# Editing a nanobody against a Haliovirga abyssi DUF1893 protein

An arginine on one of the target's strands offered this nanobody two kinds of contact: a surface to pack against and a backbone to hydrogen-bond with. Nearby lay a helix bearing two phenylalanines. The target was the DUF1893 domain-containing protein of Haliovirga abyssi, possibly just one domain of it. All structures and binding changes described here were computed, and none was measured.

Target sequence: MQDTMRILKNNEIIFRSRKKWIYPLFDAEIFIEKFNLNTEEIEIEDKIIGKAAAAFIIKMNVKKIYAHLLSELAKELLEKYNIEYKYDKIVKRINCKTEELFNKEDDVEKIVKILKERVKEN

Starting nanobody: QVQLQESGGGLVQAGGSLRLSCAASGTDSNFNIMGWYRQAPGKERELVAGITTVGLTAYADSVKSRFTISRDNAKNTVYLQMNSLKPEDTAVYYCAAGDNMAEEDLYWGQGTQVTVSS

Predicted structure:
Amino acid sequence: MQDTMRILKNNEIIFRSRKKWIYPLFDAEIFIEKFNLNTEEIEIEDKIIGKAAAAFIIKMNVKKIYAHLLSELAKELLEKYNIEYKYDKIVKRINCKTEELFNKEDDVEKIVKILKERVKEN
Amino acid sequence: QVQLQESGGGLVQAGGSLRLSCAASGTDSNFNIMGWYRQAPGKERELVAGITTVGLTAYADSVKSRFTISRDNAKNTVYLQMNSLKPEDTAVYYCAAGDNMAEEDLYWGQGTQVTVSS
């Protein structure tokens, strides 16, 4: 029953998900749009942030994140886009297909496009 | 277990008003998001209005300025004030509550009929 992802505003939780992988971020995108949120005023907290998740967060124009587990690949991308981040633990890479797929891809728009295509195939 | 109890639906003439209420009860009923969806016959269910615990609101374009959503966090209750009602507003209105906007993750009320006559 533990959240995998949250959105916080002024340290209050306004959105929660227990879905896995990138799916919480897709739901978050809809929530942000429907409530017309200022993405510079919110923080995304996620259990695991790899490069794919980082790219999605950057595309959503969210400026602050807290990862319980962060990959070095994600960290490098977040720093490139000046995203404020913190983490509990960091690893070289997360053991998942999207981390492998985007290992050498830094184009945020391309990463997000591919992610959205993979969700539709499910 | 979570239960959503709706009230306030009914028959009203065009131009009239109704106020819907929905109280959430049960274990962990302090939802981050509460709101209202509606479904007219032969149409897909659509979001009417939503509200977070901190008072952020969302409205469908078709109801902006006519409908007002509010909530009483202490009572775990959401309200929808519907003014200037039109025949097009005729639908079953469902209270929904959850922690995100994914419909499969929402708890749903039974629905209350709102009928707006010419």

Numbering runs sequentially along each chain, with no antibody scheme. At the start, the binder's CDR3 met target Phe15, Arg16 and Lys19 and reached the helix through Met101. CDR1 and CDR2 covered target Ile14 and the helical Phe31 and Phe35. Every edit was in the binder, and each candidate was built from and compared with the reference, the best design up to that point.

## D99V and A102Q

With D99V and A102Q, the predicted association seemed to deteriorate. Val99 kept the aspartate's packing and backbone hydrogen bond with target Arg16. Gln102 packed on target Asp27, which alanine had only grazed. These contacts did not explain the decline.

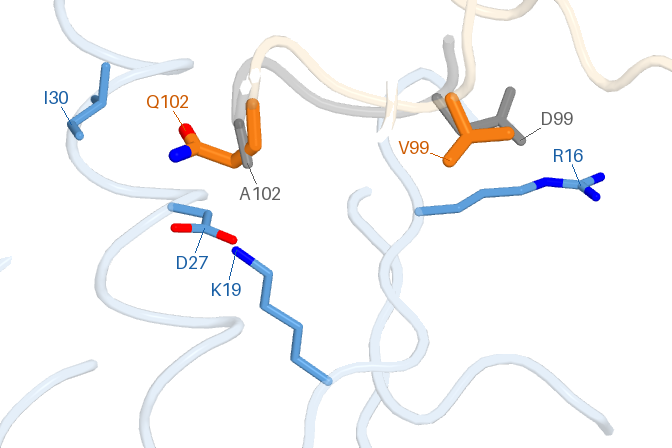
D99V and A102Q near target Arg16, Lys19, Asp27 and Ile30, with old side chains gray, new ones orange and target residues blue. Each close-up shows one of several predicted models, with close polar atoms joined by dashes; the text goes by what most predictions agree on, which may be fewer bonds.

## N32F, L56E and D99Q

N32F, L56E and D99Q together weakened predicted affinity. Phe32 extended the CDR1 contact from target Ile14 to Ile13 and Arg16, and Gln99 kept the existing contacts. In CDR2, Glu56 gave up leucine's packing on target Ile14 for a salt bridge with Lys9 and contact with Leu37. Placing a charge by hydrophobic residues may have cost more than the bridge returned, but no edit was isolated.

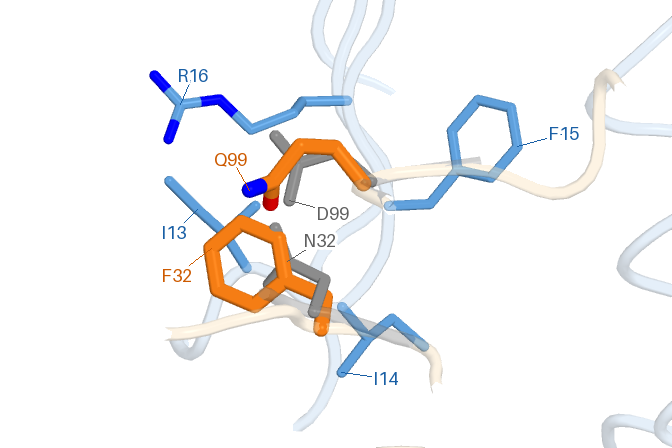
N32F and D99Q beside target Ile13, Ile14, Phe15 and Arg16.

## N100K

Once N100K was introduced, the modelled interaction weakened sharply. Asn100 had packed on target Phe15 and hydrogen-bonded to the Arg16 backbone, whereas the lysine variant could not be placed reliably. A long, positive side chain probably fitted badly so near target Arg16 and Lys19.

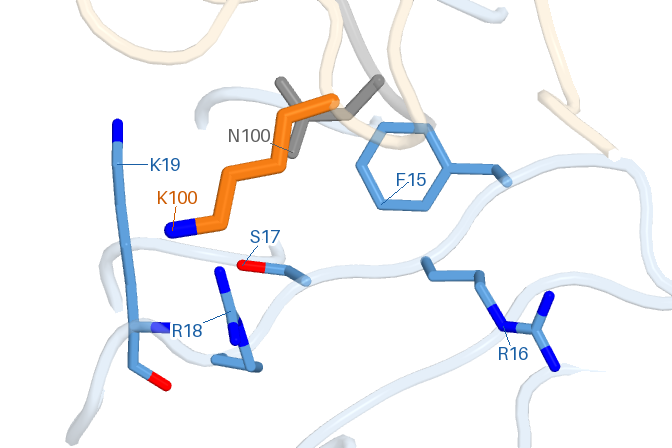
N100K laid onto the earlier pose, with target residues Phe15 through Lys19.

## I33F, N100W and M101W

In this model, I33F, N100W and M101W appeared to leave the binder much worse at binding. Ile33 had packed on target Phe31, Asn100 on Phe15, and Met101 on Phe31, Lys34 and Phe35. No dependable binding arrangement emerged, perhaps because three larger aromatics overfilled the interface.

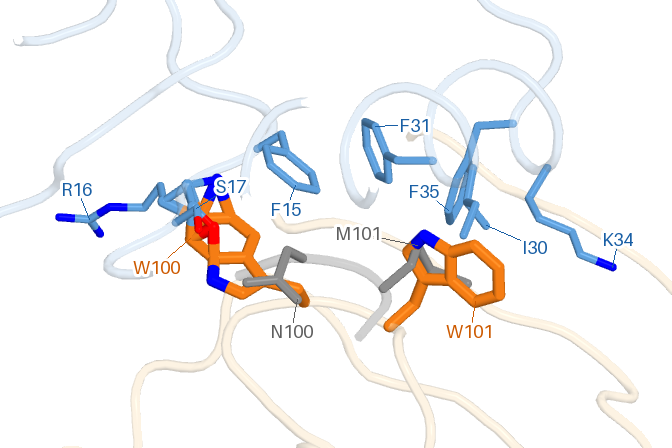
M101W and N100W near target Phe15, Arg16, Phe31, Lys34 and Phe35.

## G50Q and D99E

With G50Q and D99E, the computed association seemed to deteriorate severely. Gly50 had just brushed target Phe35, and Asp99 had held Arg16. Both replacements added length, which may have caused crowding, but the variant's placement was too uncertain to tell.

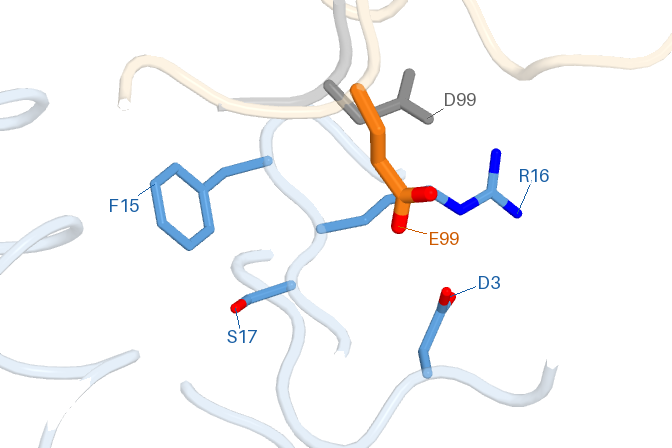
D99E laid onto the earlier pose, with target Asp3, Phe15, Arg16 and Ser17.

## D99S

D99S left predicted affinity about as it was. Serine kept both contacts with target Arg16 and added a hydrogen bond to its backbone, while binder Asn32 also reached that arginine. The aspartate's charge therefore looked dispensable, as might be expected for a bond between main chains. The starting design remained the reference.

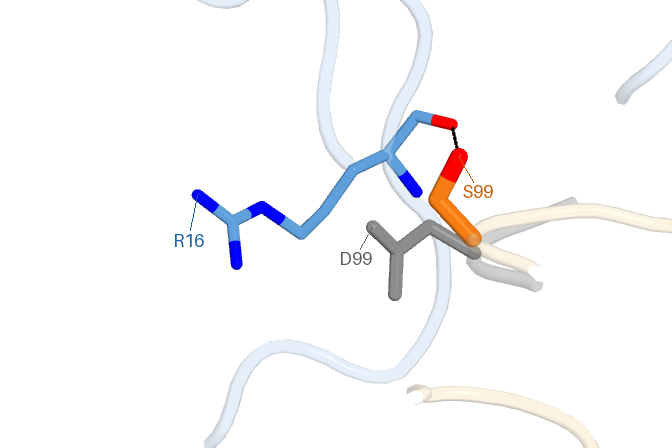
D99S beside target Arg16.

## G50M

Once G50M was introduced, the modelled interaction weakened. Methionine packed on target Phe35, which glycine had scarcely reached, and binder Asn100 gained contact with target Asp27. However, binder Ile33 left target Phe31, and binder residues 99 and 100 both lost their hydrogen bonds to the Arg16 backbone. The added bulk probably wedged the binder out of position.

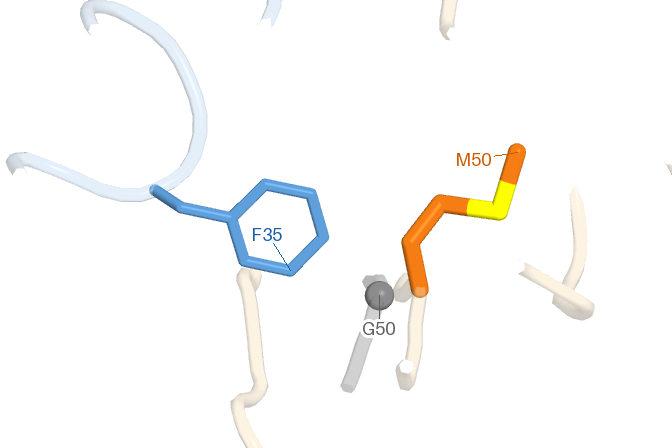
G50M beside target Phe35.

## N32L and D99L

In this model, N32L and D99L appeared to make the binder better at binding, and this candidate became the reference. Asn32 had packed only on target Ile14, but Leu32 lay along Ile13, Ile14, Phe15 and Arg16. Leu99 preserved the contacts with Arg16. Broader hydrophobic cover of the strand was a plausible cause, although the edits were not separated.

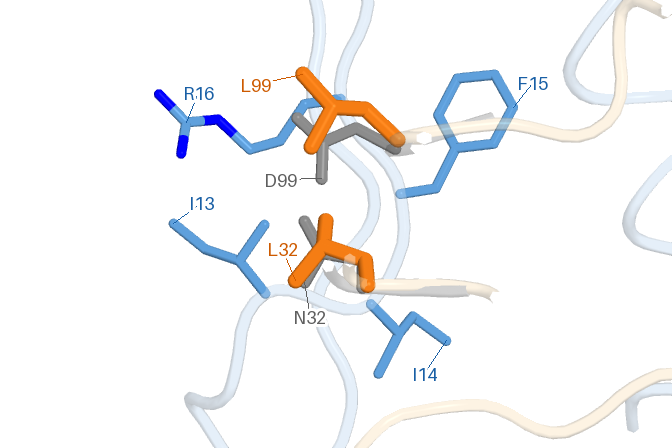
N32L and D99L along target Ile13, Ile14, Phe15 and Arg16.

## L99D, N100D and M101F

With L99D, N100D and M101F, the predicted association seemed to improve, and all three were carried forward. The restored Asp99 held target Arg16 as leucine had. Asp100 stayed on target Phe15 but lost the hydrogen bond to Arg16 and sat near the like-charged Asp27. Phe101 only skimmed target Phe35, where methionine had packed on both Phe31 and Phe35. The contacts did not account for the gain, though the added negative charge may have suited target Arg16 and Lys19.

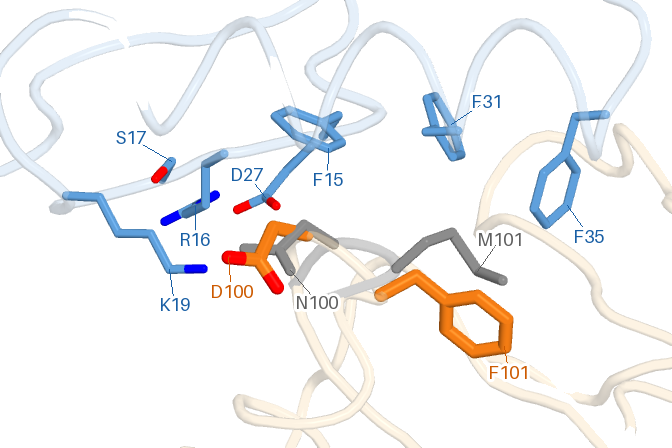
N100D and M101F near target Phe15, Arg16, Lys19, Asp27, Phe31 and Phe35.

## I33V and T52L

I33V with T52L greatly weakened predicted affinity. Ile33 had packed on target Phe31 and Phe35, while the shorter valine made only marginal contact with Phe35. Leu52 met the same two rings as threonine, and binder Leu56 lost target Leu37. Shrinking one side chain and enlarging its neighbour may have spoiled the fit around the rings.

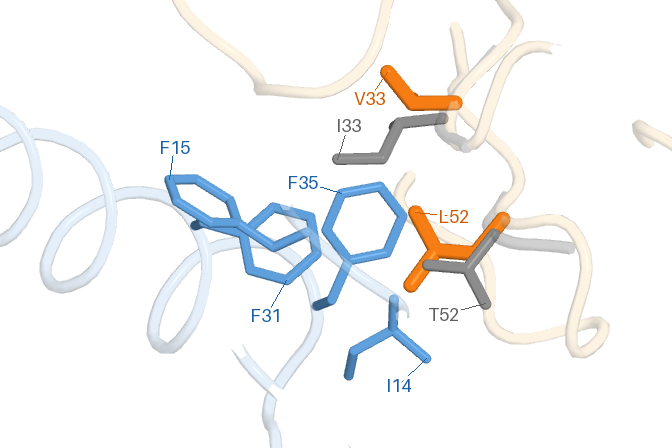
T52L and I33V near target Ile14, Phe15, Phe31 and Phe35.

## I51W and L56H

Once I51W and L56H were introduced, the modelled interaction weakened. Trp51, like isoleucine, hardly engaged target Phe35. His56 kept leucine's packing on target Lys9 and Leu37 and added a hydrogen bond to Lys9. Binder Thr53 and Phe101 also gained contact with target Ile14 and Ile30, respectively. None of this explained the loss, though tryptophan may have strained the base of CDR2.

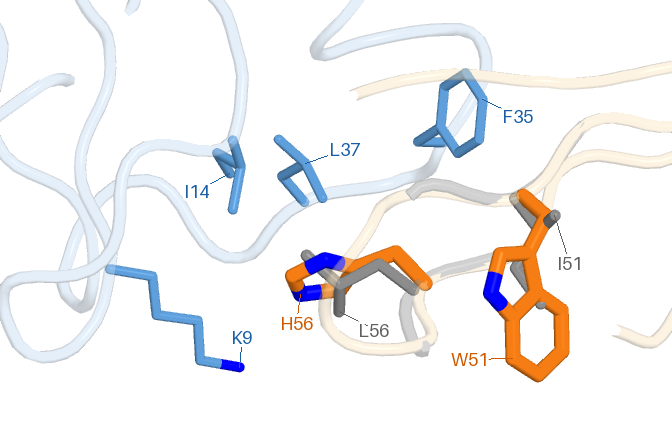
L56H and I51W near target Lys9, Ile14, Phe35 and Leu37.

## G50Q and D100N

In this model, G50Q and D100N appeared to leave the binder far worse at binding. Asn100 stayed on target Phe15 and replaced the like-charge pairing with a hydrogen bond to Asp27, while binder Phe101 gained target Phe15 and Ile30. Gln50 pressed on target Phe35, but binder Leu32, Ile33 and Leu56 lost target Ile14, Phe35 and Lys9, respectively. The pattern recalled G50M and suggested crowding at position 50, without clearing D100N.

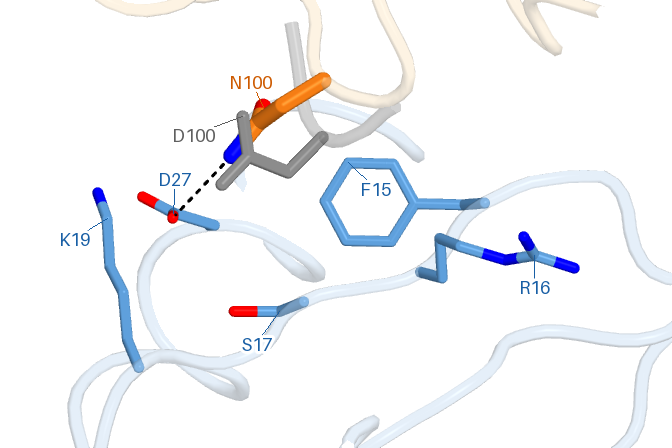
D100N near target Phe15, Arg16, Ser17, Lys19 and Asp27.

## T53G and L56R

With T53G and L56R, the computed association seemed to deteriorate markedly. Gly53 lost threonine's faint contact with target Ile13. Arg56 left target Lys9, packed on Phe35 and Leu37, and hydrogen-bonded to the backbone of Phe35 and Asn36. Repulsion from the lysine or a more flexible CDR2 could have outweighed those bonds.

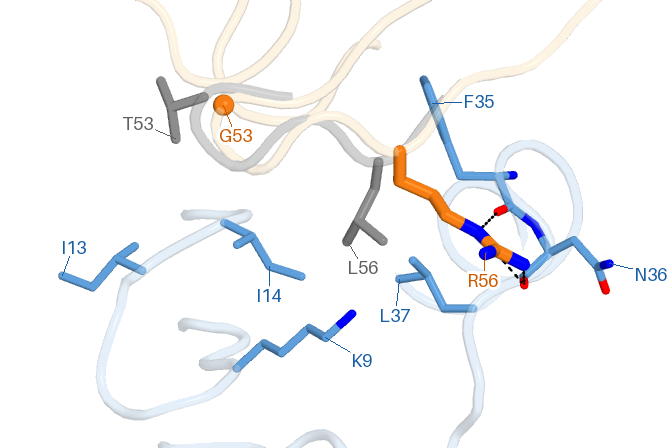
L56R and T53G near target Lys9, Ile13, Phe35, Asn36 and Leu37.

## L32G, I33K and F101V

L32G, I33K and F101V sharply weakened predicted affinity, and the binder adopted a different pose. Gly32 retained none of leucine's strand contacts. Lys33 sat near the like-charged target Lys20 instead of on Phe31 and Phe35, and Val101 packed on target Cys96. Removing so much hydrophobic surface probably left too little to hold the original site.

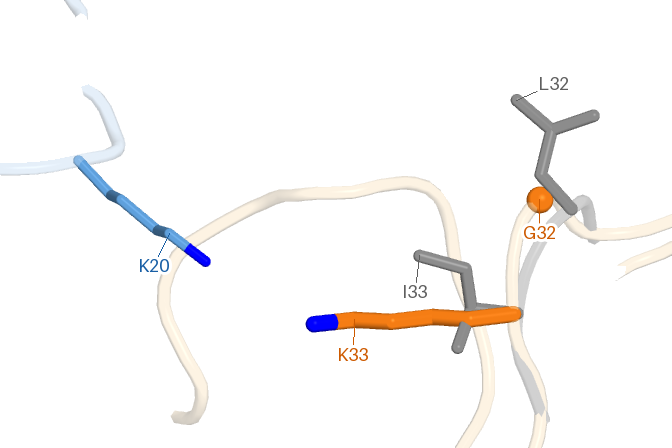
L32G and I33K near target Lys20, with the old binder laid onto the new pose.

## T53D and T57S

Once T53D and T57S were introduced, the modelled interaction weakened drastically, and no reliable pose remained. Thr53 and Thr57 had only brushed target Ile13 and Phe35, respectively, so lost contacts explained little. A carboxylate beside the hydrophobic strand may have been costly, or the threonines may have supported the shape of CDR2.

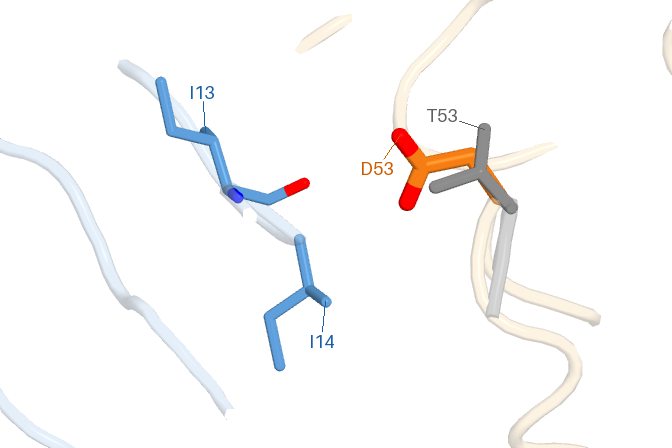
T53D laid onto the earlier pose, beside target Ile13 and Ile14.

## L32V and T57M

In this model, L32V and T57M appeared to make the binder worse at binding. Val32 kept target Ile13, Ile14 and Arg16 but no longer reached Phe15. Met57 stayed as peripheral as threonine. Binder Ile33 lost target Phe35, while binder Leu56 gained target Ile14. Valine's shorter reach was a possible cause, but it was not tested alone.

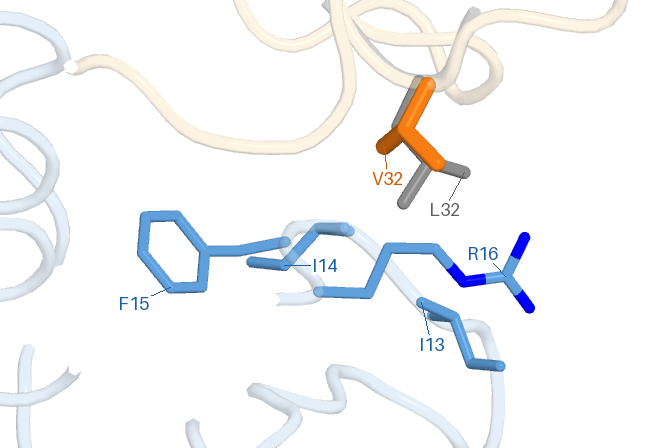
L32V along target Ile13, Ile14, Phe15 and Arg16.

## L106A

With L106A, the predicted association seemed to improve, giving a new reference. Neither side chain made lasting contact with the target, yet binder Asp100 gained packing on target Ser17, and binder Phe101 on target Ile30. The effect was presumably indirect, with the smaller residue letting CDR3 settle closer.

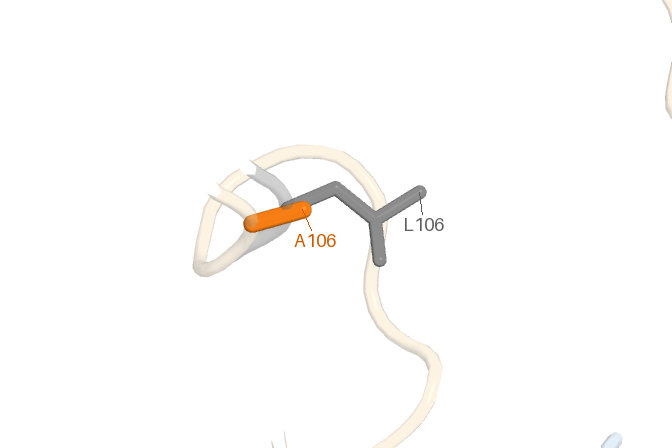
L106A, with no target residue near enough to be drawn.

## F101M

F101M weakened predicted affinity, so phenylalanine stayed. In the reference, Phe101 now packed on target Ile30, Phe31, Lys34 and Phe35. Methionine kept all but Lys34. Binder Asp100 also lost target Ser17, although binder Glu104 was relieved of its like-charge contact with target Asp27. This isolated reversal suggested that a rigid ring fitted the helix face better than a flexible chain.

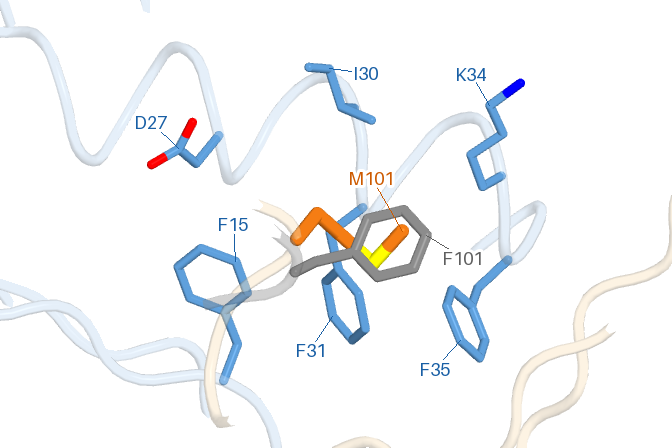
F101M near target Phe15, Asp27, Ile30, Phe31, Lys34 and Phe35.

## The final design

The best design overall carried N32L, N100D, M101F and L106A. Its interface was modelled with confidence, and it was predicted to bind far better than the start.

Final nanobody: QVQLQESGGGLVQAGGSLRLSCAASGTDSNFLIMGWYRQAPGKERELVAGITTVGLTAYADSVKSRFTISRDNAKNTVYLQMNSLKPEDTAVYYCAAGDDFAEEDAYWGQGTQVTVSS

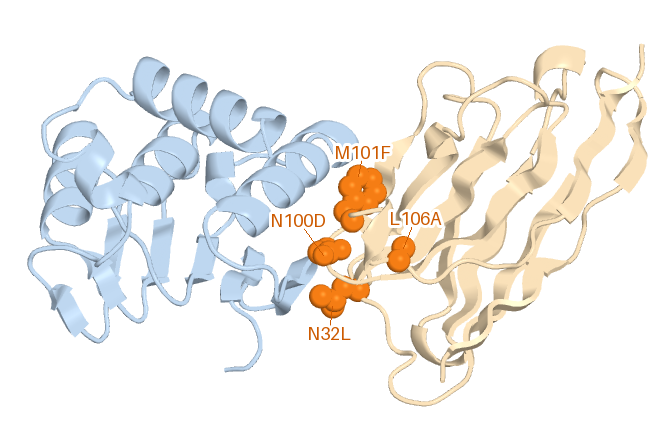
The whole final complex, with the target pale blue, the binder pale orange and side chains that differ from the start as orange spheres.

## What the predictions favored

The predictions favored well-fitted hydrophobic cover of two surfaces. On the target strand, binder Leu32 spanned Ile13 to Arg16, with binder Val54 on Glu12 and Ile14. On the helix, binder Phe101 covered Ile30, Phe31, Lys34 and Phe35, supported by binder Ile33, Thr52, Leu47 and Ala58. Binder Leu56 met target Lys9 and Leu37, and every candidate that made it polar or charged fared worse, always alongside other edits.

In CDR3, position 99 supplied a backbone hydrogen bond to target Arg16 and accepted aspartate or serine about equally. Position 100 suited a compact side chain against target Phe15. Binder Glu104 and Asp105 formed salt bridges with target Lys19 despite the nearby Asp27, and alanine was preferred to leucine at binder position 106.

The clearest things to avoid were a bulky replacement for binder Gly50 and a lysine at position 100. Combined edits also warned against crowding in several large aromatics, stripping hydrophobic bulk from positions 32 and 33, or disturbing Thr53. Extra hydrogen bonds or salt bridges were no guarantee of better predicted binding.